# Shaping a minibinder for a phage connector protein

The target is the phage gp6-like head-tail connector protein from Nocardiopsis.

Target sequence: MPALTLAAAKKQLNITSTTHDTELQDYVDGVNEVVEFYVGPVDDRTVVERWTGARRAIAVRHRPVVSLTSVTYLVDGSEVAAVADVDVDIELGVLRLKTAEWWPEGRYLVEYVAGRGGSAPAAADIAGRIIIQHLWETQRGGDSRRPDLAGGLETVTTGGFTFSVPRRAIQLLEAHSTGPAFA

Starting binder: DDDYDEDDEEYDFKWLRMILSRYRKGKPINKESAYDFLDAILGLYADEDDLSDDNKEVIAKLLEVLAQ

Backbone model:
Amino acid sequence: MPALTLAAAKKQLNITSTTHDTELQDYVDGVNEVVEFYVGPVDDRTVVERWTGARRAIAVRHRPVVSLTSVTYLVDGSEVAAVADVDVDIELGVLRLKTAEWWPEGRYLVEYVAGRGGSAPAAADIAGRIIIQHLWETQRGGDSRRPDLAGGLETVTTGGFTFSVPRRAIQLLEAHSTGPAFA
Amino acid sequence: DDDYDEDDEEYDFKWLRMILSRYRKGKPINKESAYDFLDAILGLYADEDDLSDDNKEVIAKLLEVLAQ
């Protein structure tokens, strides 16, 4: 389940018909991309990523990490390290070996599960609703002069579309981000 | 020439730009974590000839500010 569903978006917008469902779903998808960029996947999902060794730490992209499944060499699928020998910082998505300072040289496939167990932070739900309200009201041909935009806008591009996003929604998302360099 | 998921590259450089923007605005960042992320990204894309000029510039600027 994404952070914002079509049904939740329709409730936010007081839409009861199905006339605009296809267009609205496109906006909902864009909103979910913005939200999950900051807070990570809401539903748990298996992720496989390519990374390189010869470094002290590997930072995976999607957070929080639920569990590490494997770290294998890309070339032949052999094990780089046993999962038990990897120290996983689940919030930062940082993988360090317990048994050595450095990951060995090579190219890796890192398989892991990431997500929030289907429970988005309340601030992410609020941010998603703020964003969908703004997009629906402005991207359908209206300029926004609404009071809830008094804090300004930021521009986001996703899927070939460019969005204006209220800054207060971004501030809520940043406060709950598990992304790199957030402390 | 690797078959990287282009969504992964877009994701990575979106974060790098976010870190640079936060640093320049004086917002809190964890420099150690930012450097670790930048180092990992350099390792992934070190041999990529098709990395855009904009993305190369972001890397160069972050190296400059995180070395301070």

All structures and binding outcomes here are computed predictions, not experimental measurements.

## The aromatic patches and their charged borders

Step 1 substitutes L to K at binder position 44, and predicted binding is reduced. L44, in helix 2, rests against target W51, whereas the lysine variant cannot be placed reliably. A positive charge probably suits this arginine-bordered patch poorly. The starting design remains the template, which changes only when a variant ranks higher.

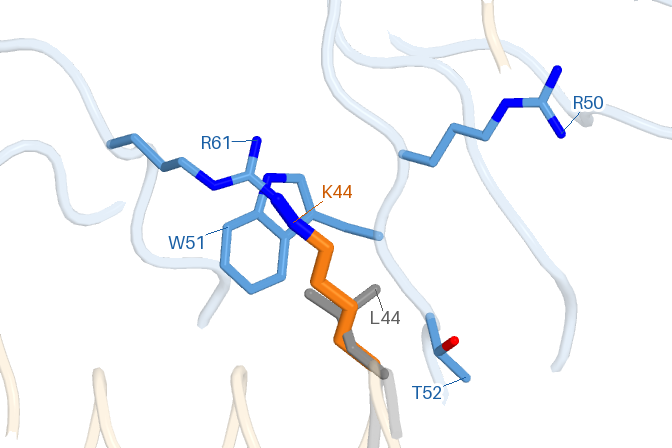
L to K at position 44, with the old side chain gray, the new one orange, and target R50, W51, T52 and R61 blue. Dashes in these pictures mark polar contacts in a single prediction; the text counts only contacts that most of the models share.

Step 2 combines K to M at position 14, W to T at 15 and S to V at 33. It ranks far lower, with no dependable binding geometry. In the template, K14 touches target F37, S33 hydrogen-bonds to the backbone of target A181, and W15 nestles among target F37, Y38, G179, P180 and F182. Threonine may be too small for that pocket, though its effect is not isolated.

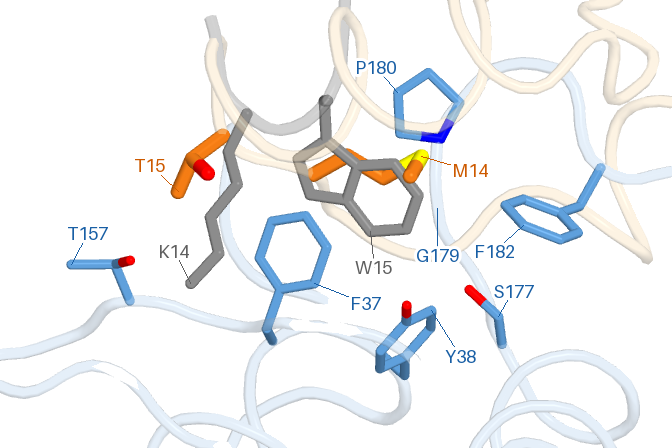
W to T at position 15 and K to M at 14, overlaid on the earlier pose near target F37, Y38, P180 and F182.

Step 3 makes E to K at position 10, D to N at 12 and K to Y at 14. Predicted binding is greatly reduced, and placement becomes uncertain. Binder E10 has no regular partner, but D12 pairs with target R61 and K14 meets target F37. Neutral asparagine cannot keep the salt bridge, which is one possible cause.

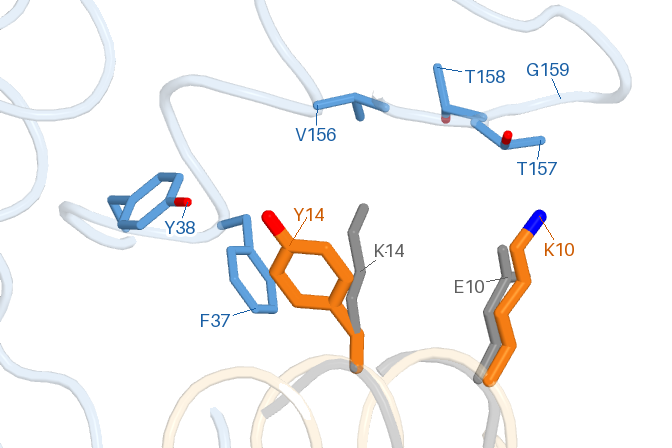
K to Y at position 14 and E to K at 10, overlaid on the earlier pose near target F37, Y38 and T157.

Step 4, A to K at position 40, ranks lower. The binder's alanine sits against target W51, and the variant finds no convincing fit. A site suited to a methyl group may not accommodate a long, charged chain.

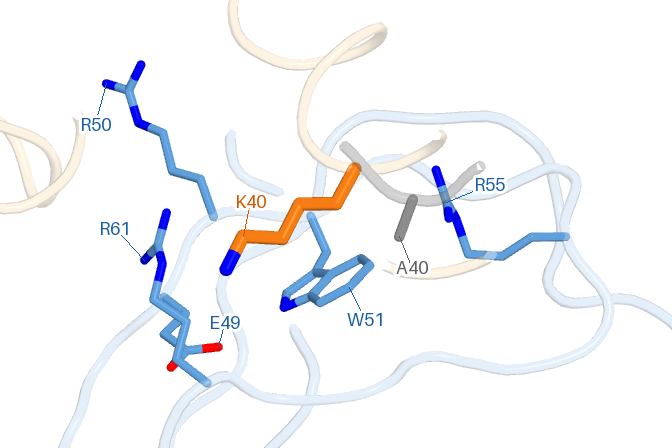
A to K at position 40, beside target W51, R55 and R61.

Step 5, D to E at position 8, leaves predicted binding essentially unchanged. Either acid lies against target R61 and forms a salt bridge with it, suggesting that the flexible arginine tolerates both lengths. The template keeps D8.

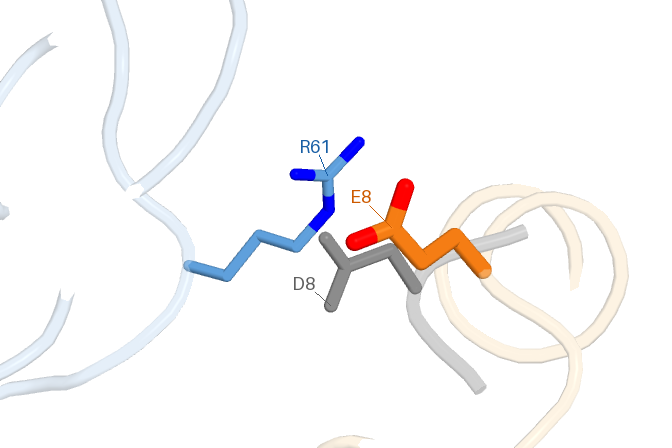
D to E at position 8, beside target R61.

Step 6 joins D to W at position 3, N to E at 30 and F to L at 37, and ranks far lower. Binder D3 only grazes target R50, but N30 makes a backbone hydrogen bond with target A181, and binder F37 leans on target P180. The variant has no reliable placement, perhaps because its hold on the target's C-terminal tail is disturbed.

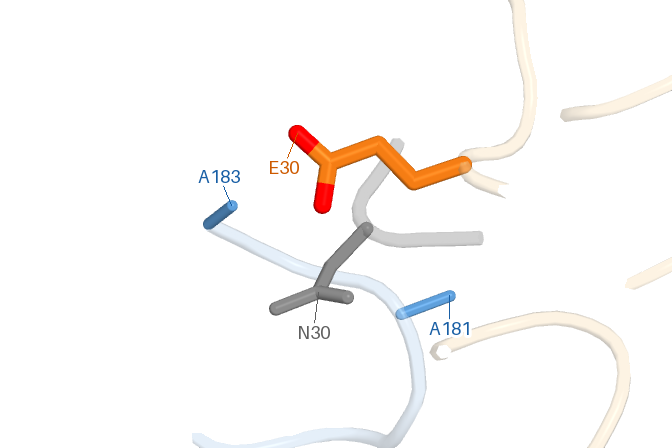
N to E at position 30, overlaid on the earlier pose near target A181 and A183.

## Around target F37, T157 and W51

Step 7 substitutes K to R at position 14, and predicted binding is greatly improved. Arginine retains the contact with target F37 and adds a hydrogen bond to the backbone of target T157. Its broad guanidinium group plausibly lets one side chain serve both partners. Elsewhere, binder S33 and D36 gain contacts with target L92 and A57, respectively. This becomes the template.

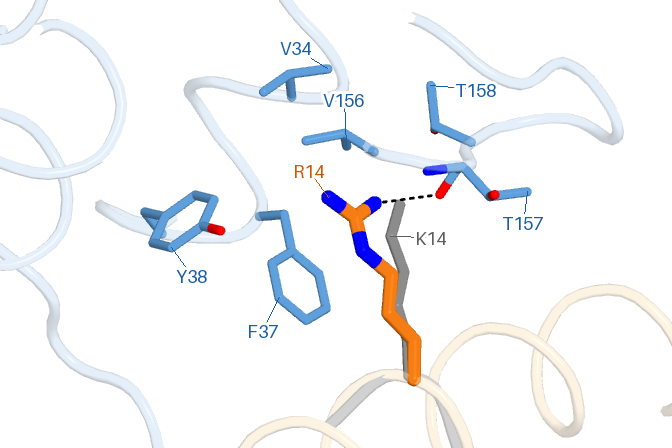
K to R at position 14, with target F37, Y38 and T157.

Step 8 makes Y to N at position 4, R to K at 14 and I to T at 41. The variant ranks far lower. Binder positions 4 and 41 lose their packing against target R50 and W51, and K14 still touches target F37 but misses T157. Binder K27 also loses its salt bridge to target E174. Undoing step 7 probably explains part of the drop.

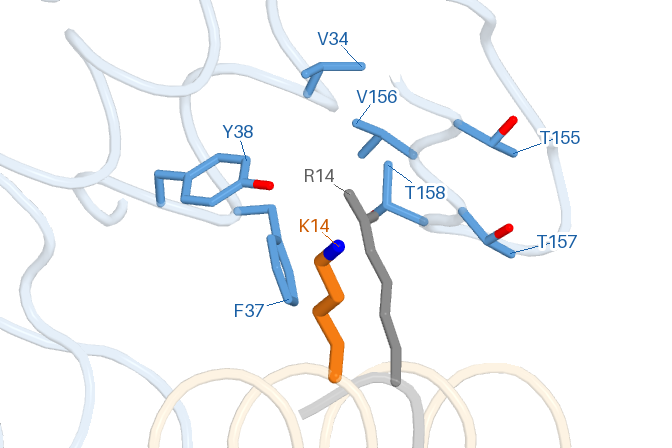
R to K at position 14, with target F37, Y38 and T157.

Step 9 brings E to D at position 10, A to M at 40 and I to V at 41. Predicted binding is sharply reduced, with no trustworthy arrangement. Binder E10 merely brushes target T157, while A40 and I41 both meet target W51. Crowding at position 40 would agree with step 4, although the other substitutions may contribute.

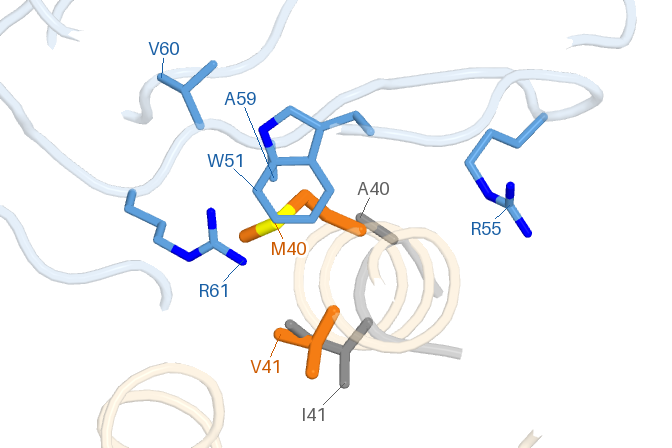
A to M at position 40 and I to V at 41, overlaid on the earlier pose near target W51, R55 and A59.

Step 10, W to F at position 15, ranks about the same. Phenylalanine keeps target F37, P180 and F182 as neighbours and exchanges G179 for R63. A smaller aromatic group apparently suffices, but the template stays as it is.

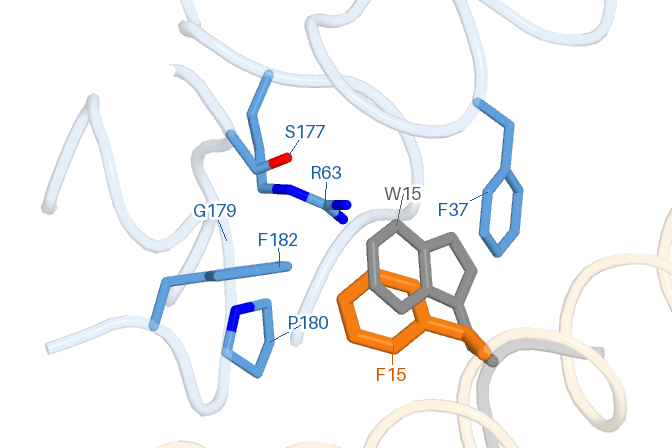
W to F at position 15, among target F37, R63, P180 and F182.

## The target's tail and the strand at T52

Step 11 combines W to Y at position 15, P to K at 28 and L to Q at 44, and predicted binding is improved. Binder Y15 keeps target F37 and P180 as neighbours while adding hydrogen bonds to R63 and the A181 backbone. Binder K28 rests on target A183, where proline only skimmed A181. Binder Q44 preserves the contact with target W51 and hydrogen-bonds to T52 and the backbones of R50 and T52. Adding polar bonds while retaining packing seems helpful, though no substitution can take sole credit. All three enter the template.

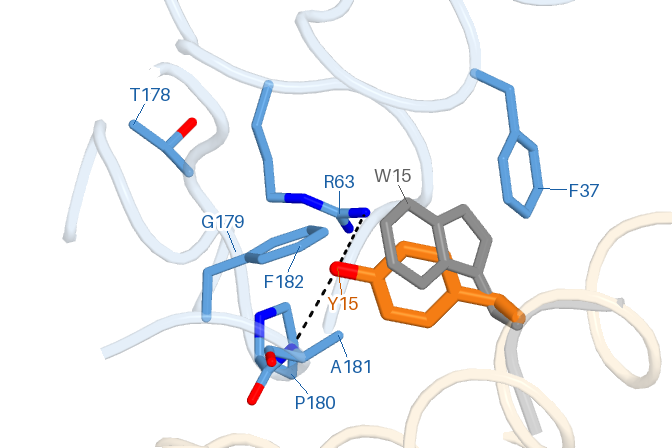
W to Y at position 15, among target F37, R63, P180 and A181.

Step 12 makes R to L at position 14, R to H at 22 and S to W at 33, and ranks lower. Leucine touches target F37 and V156 but lacks arginine's hydrogen bond, made in this template to target T158. Histidine gives up the salt bridge to target E174 and the bond to the A181 backbone. Tryptophan trades target L92 for A57, V94 and R96. The added packing apparently fails to offset the lost polar contacts.

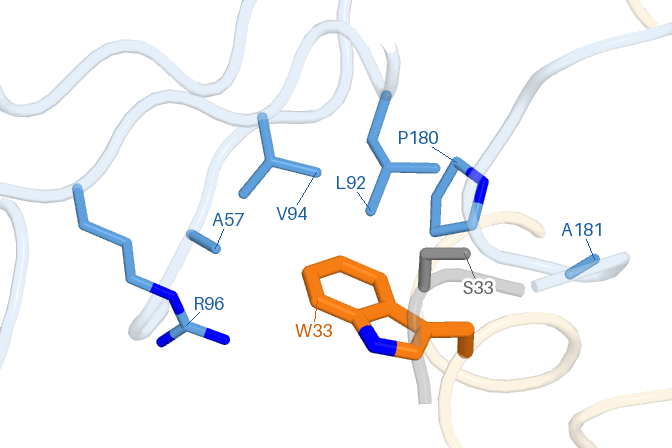
S to W at position 33, with target A57, L92, V94 and R96.

Step 13 introduces S to R at position 21, Q to N at 44 and I to V at 59. It ranks higher, and all three are carried forward. Binder positions 21 and 59 have no persistent target contact before or after. The shorter N44 keeps target W51 and T52 as partners, exchanging glutamine's backbone hydrogen bonds for one to target R107. Binder K25 also gains a salt bridge to target E154. Either gain could contribute.

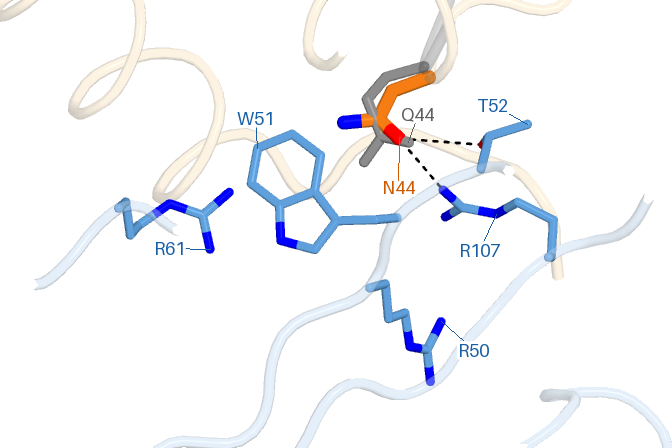
Q to N at position 44, with target W51, T52 and R107.

## The surfaces near target Y38 and R96

With step 14, R to Y at position 14, predicted binding is greatly reduced. Tyrosine lies against target F37 and Y38 and hydrogen-bonds to Y38, but the T157 bond disappears. The binder shifts, and its Y15 loses hold of target A181. A rigid ring seems unable to reproduce arginine's reach.

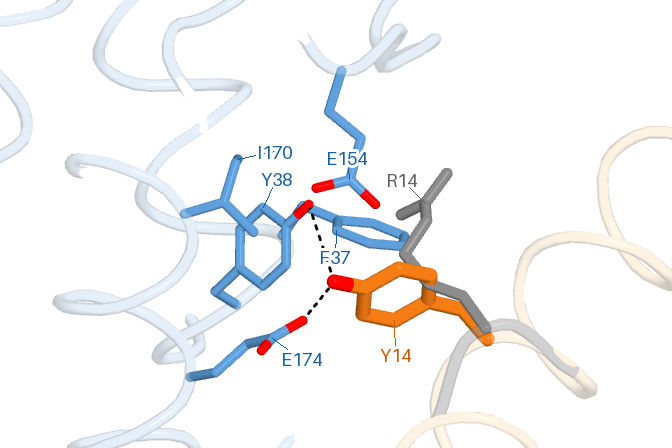
R to Y at position 14, with the old binder overlaid on the new pose near target F37, Y38 and E174.

Step 15 combines D to G at position 12, K to P at 28 and D to E at 36, and ranks far lower. Glycine forfeits the salt bridge to target R61 and may loosen helix 1, while proline still touches target A183. The binder shifts, and its position 36 leaves target A57 and R96 to lie near target D89, a like charge. Both lost attraction and new repulsion may matter.

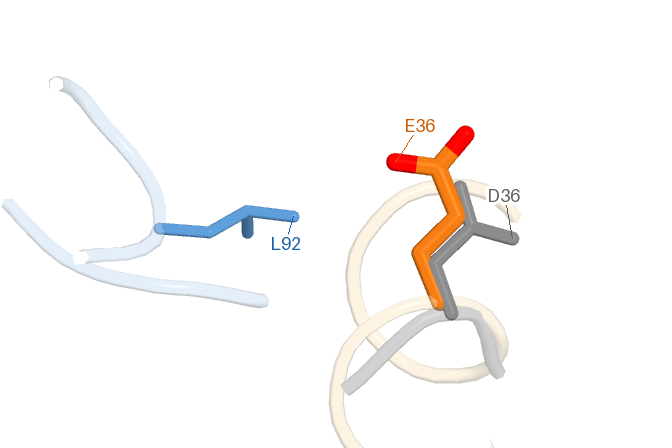
D to E at position 36, with the old binder overlaid on the new pose near target L92.

Step 16 substitutes D to T at position 36, and predicted binding is strongly reduced. Aspartate touches target A57 and pairs with R96, whereas neutral threonine only meets target V94. Binder N30 also loses its contacts with target L92 and P180. New salt bridges from binder R21 to target E154 and E174 do not compensate, suggesting that D36 helps seat helix 2 and the preceding loop.

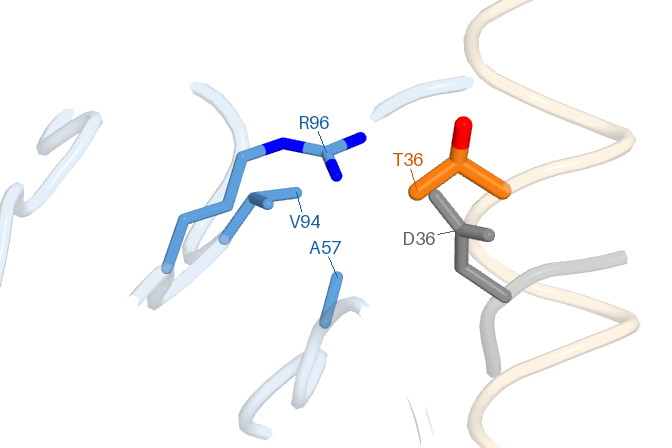
D to T at position 36, with target A57, V94 and R96.

## The whole interface

The best design comes from step 13 and ranks far higher than the start. It carries R14, Y15, R21, K28, N44 and V59, and its interface is predicted with confidence.

Final binder: DDDYDEDDEEYDFRYLRMILRRYRKGKKINKESAYDFLDAILGNYADEDDLSDDNKEVVAKLLEVLAQ

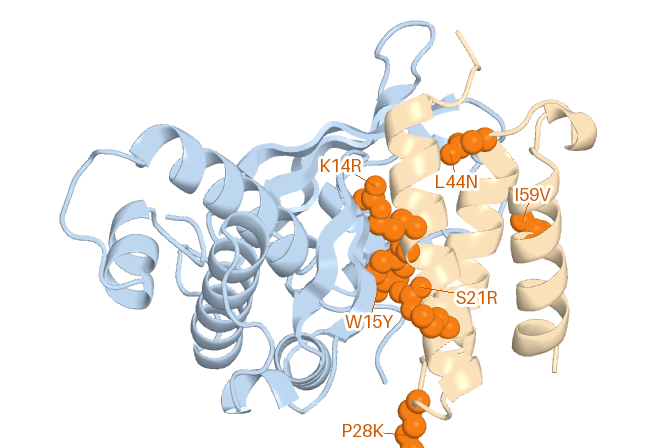
The final complex, with the target pale blue, the binder pale orange and side chains that differ from the start as orange spheres.

On binder helix 1, the predictions favor arginine at 14, linking target F37 to the T157 backbone, the only improvement traced to a single substitution. Position 15 accepts aromatic side chains, with tyrosine adding hydrogen bonding at the target's tail. The best design also keeps acids at 8 and 12 facing target R61, Y11 and M18 against target F37, and basic R22 and K27 facing target E174.

In the binder's loop and helix 2, the predictions favor keeping N30 against the target's tail and aspartate at 36 opposite target R96. Around target W51, they favor small A40, hydrophobic I41 and a neutral amide at 44, although support for positions 30, 41 and the amide comes from combined substitutions. They argue against lysine at 40 or 44, tyrosine at 14, replacing D36, and trading well-placed polar contacts for extra packing.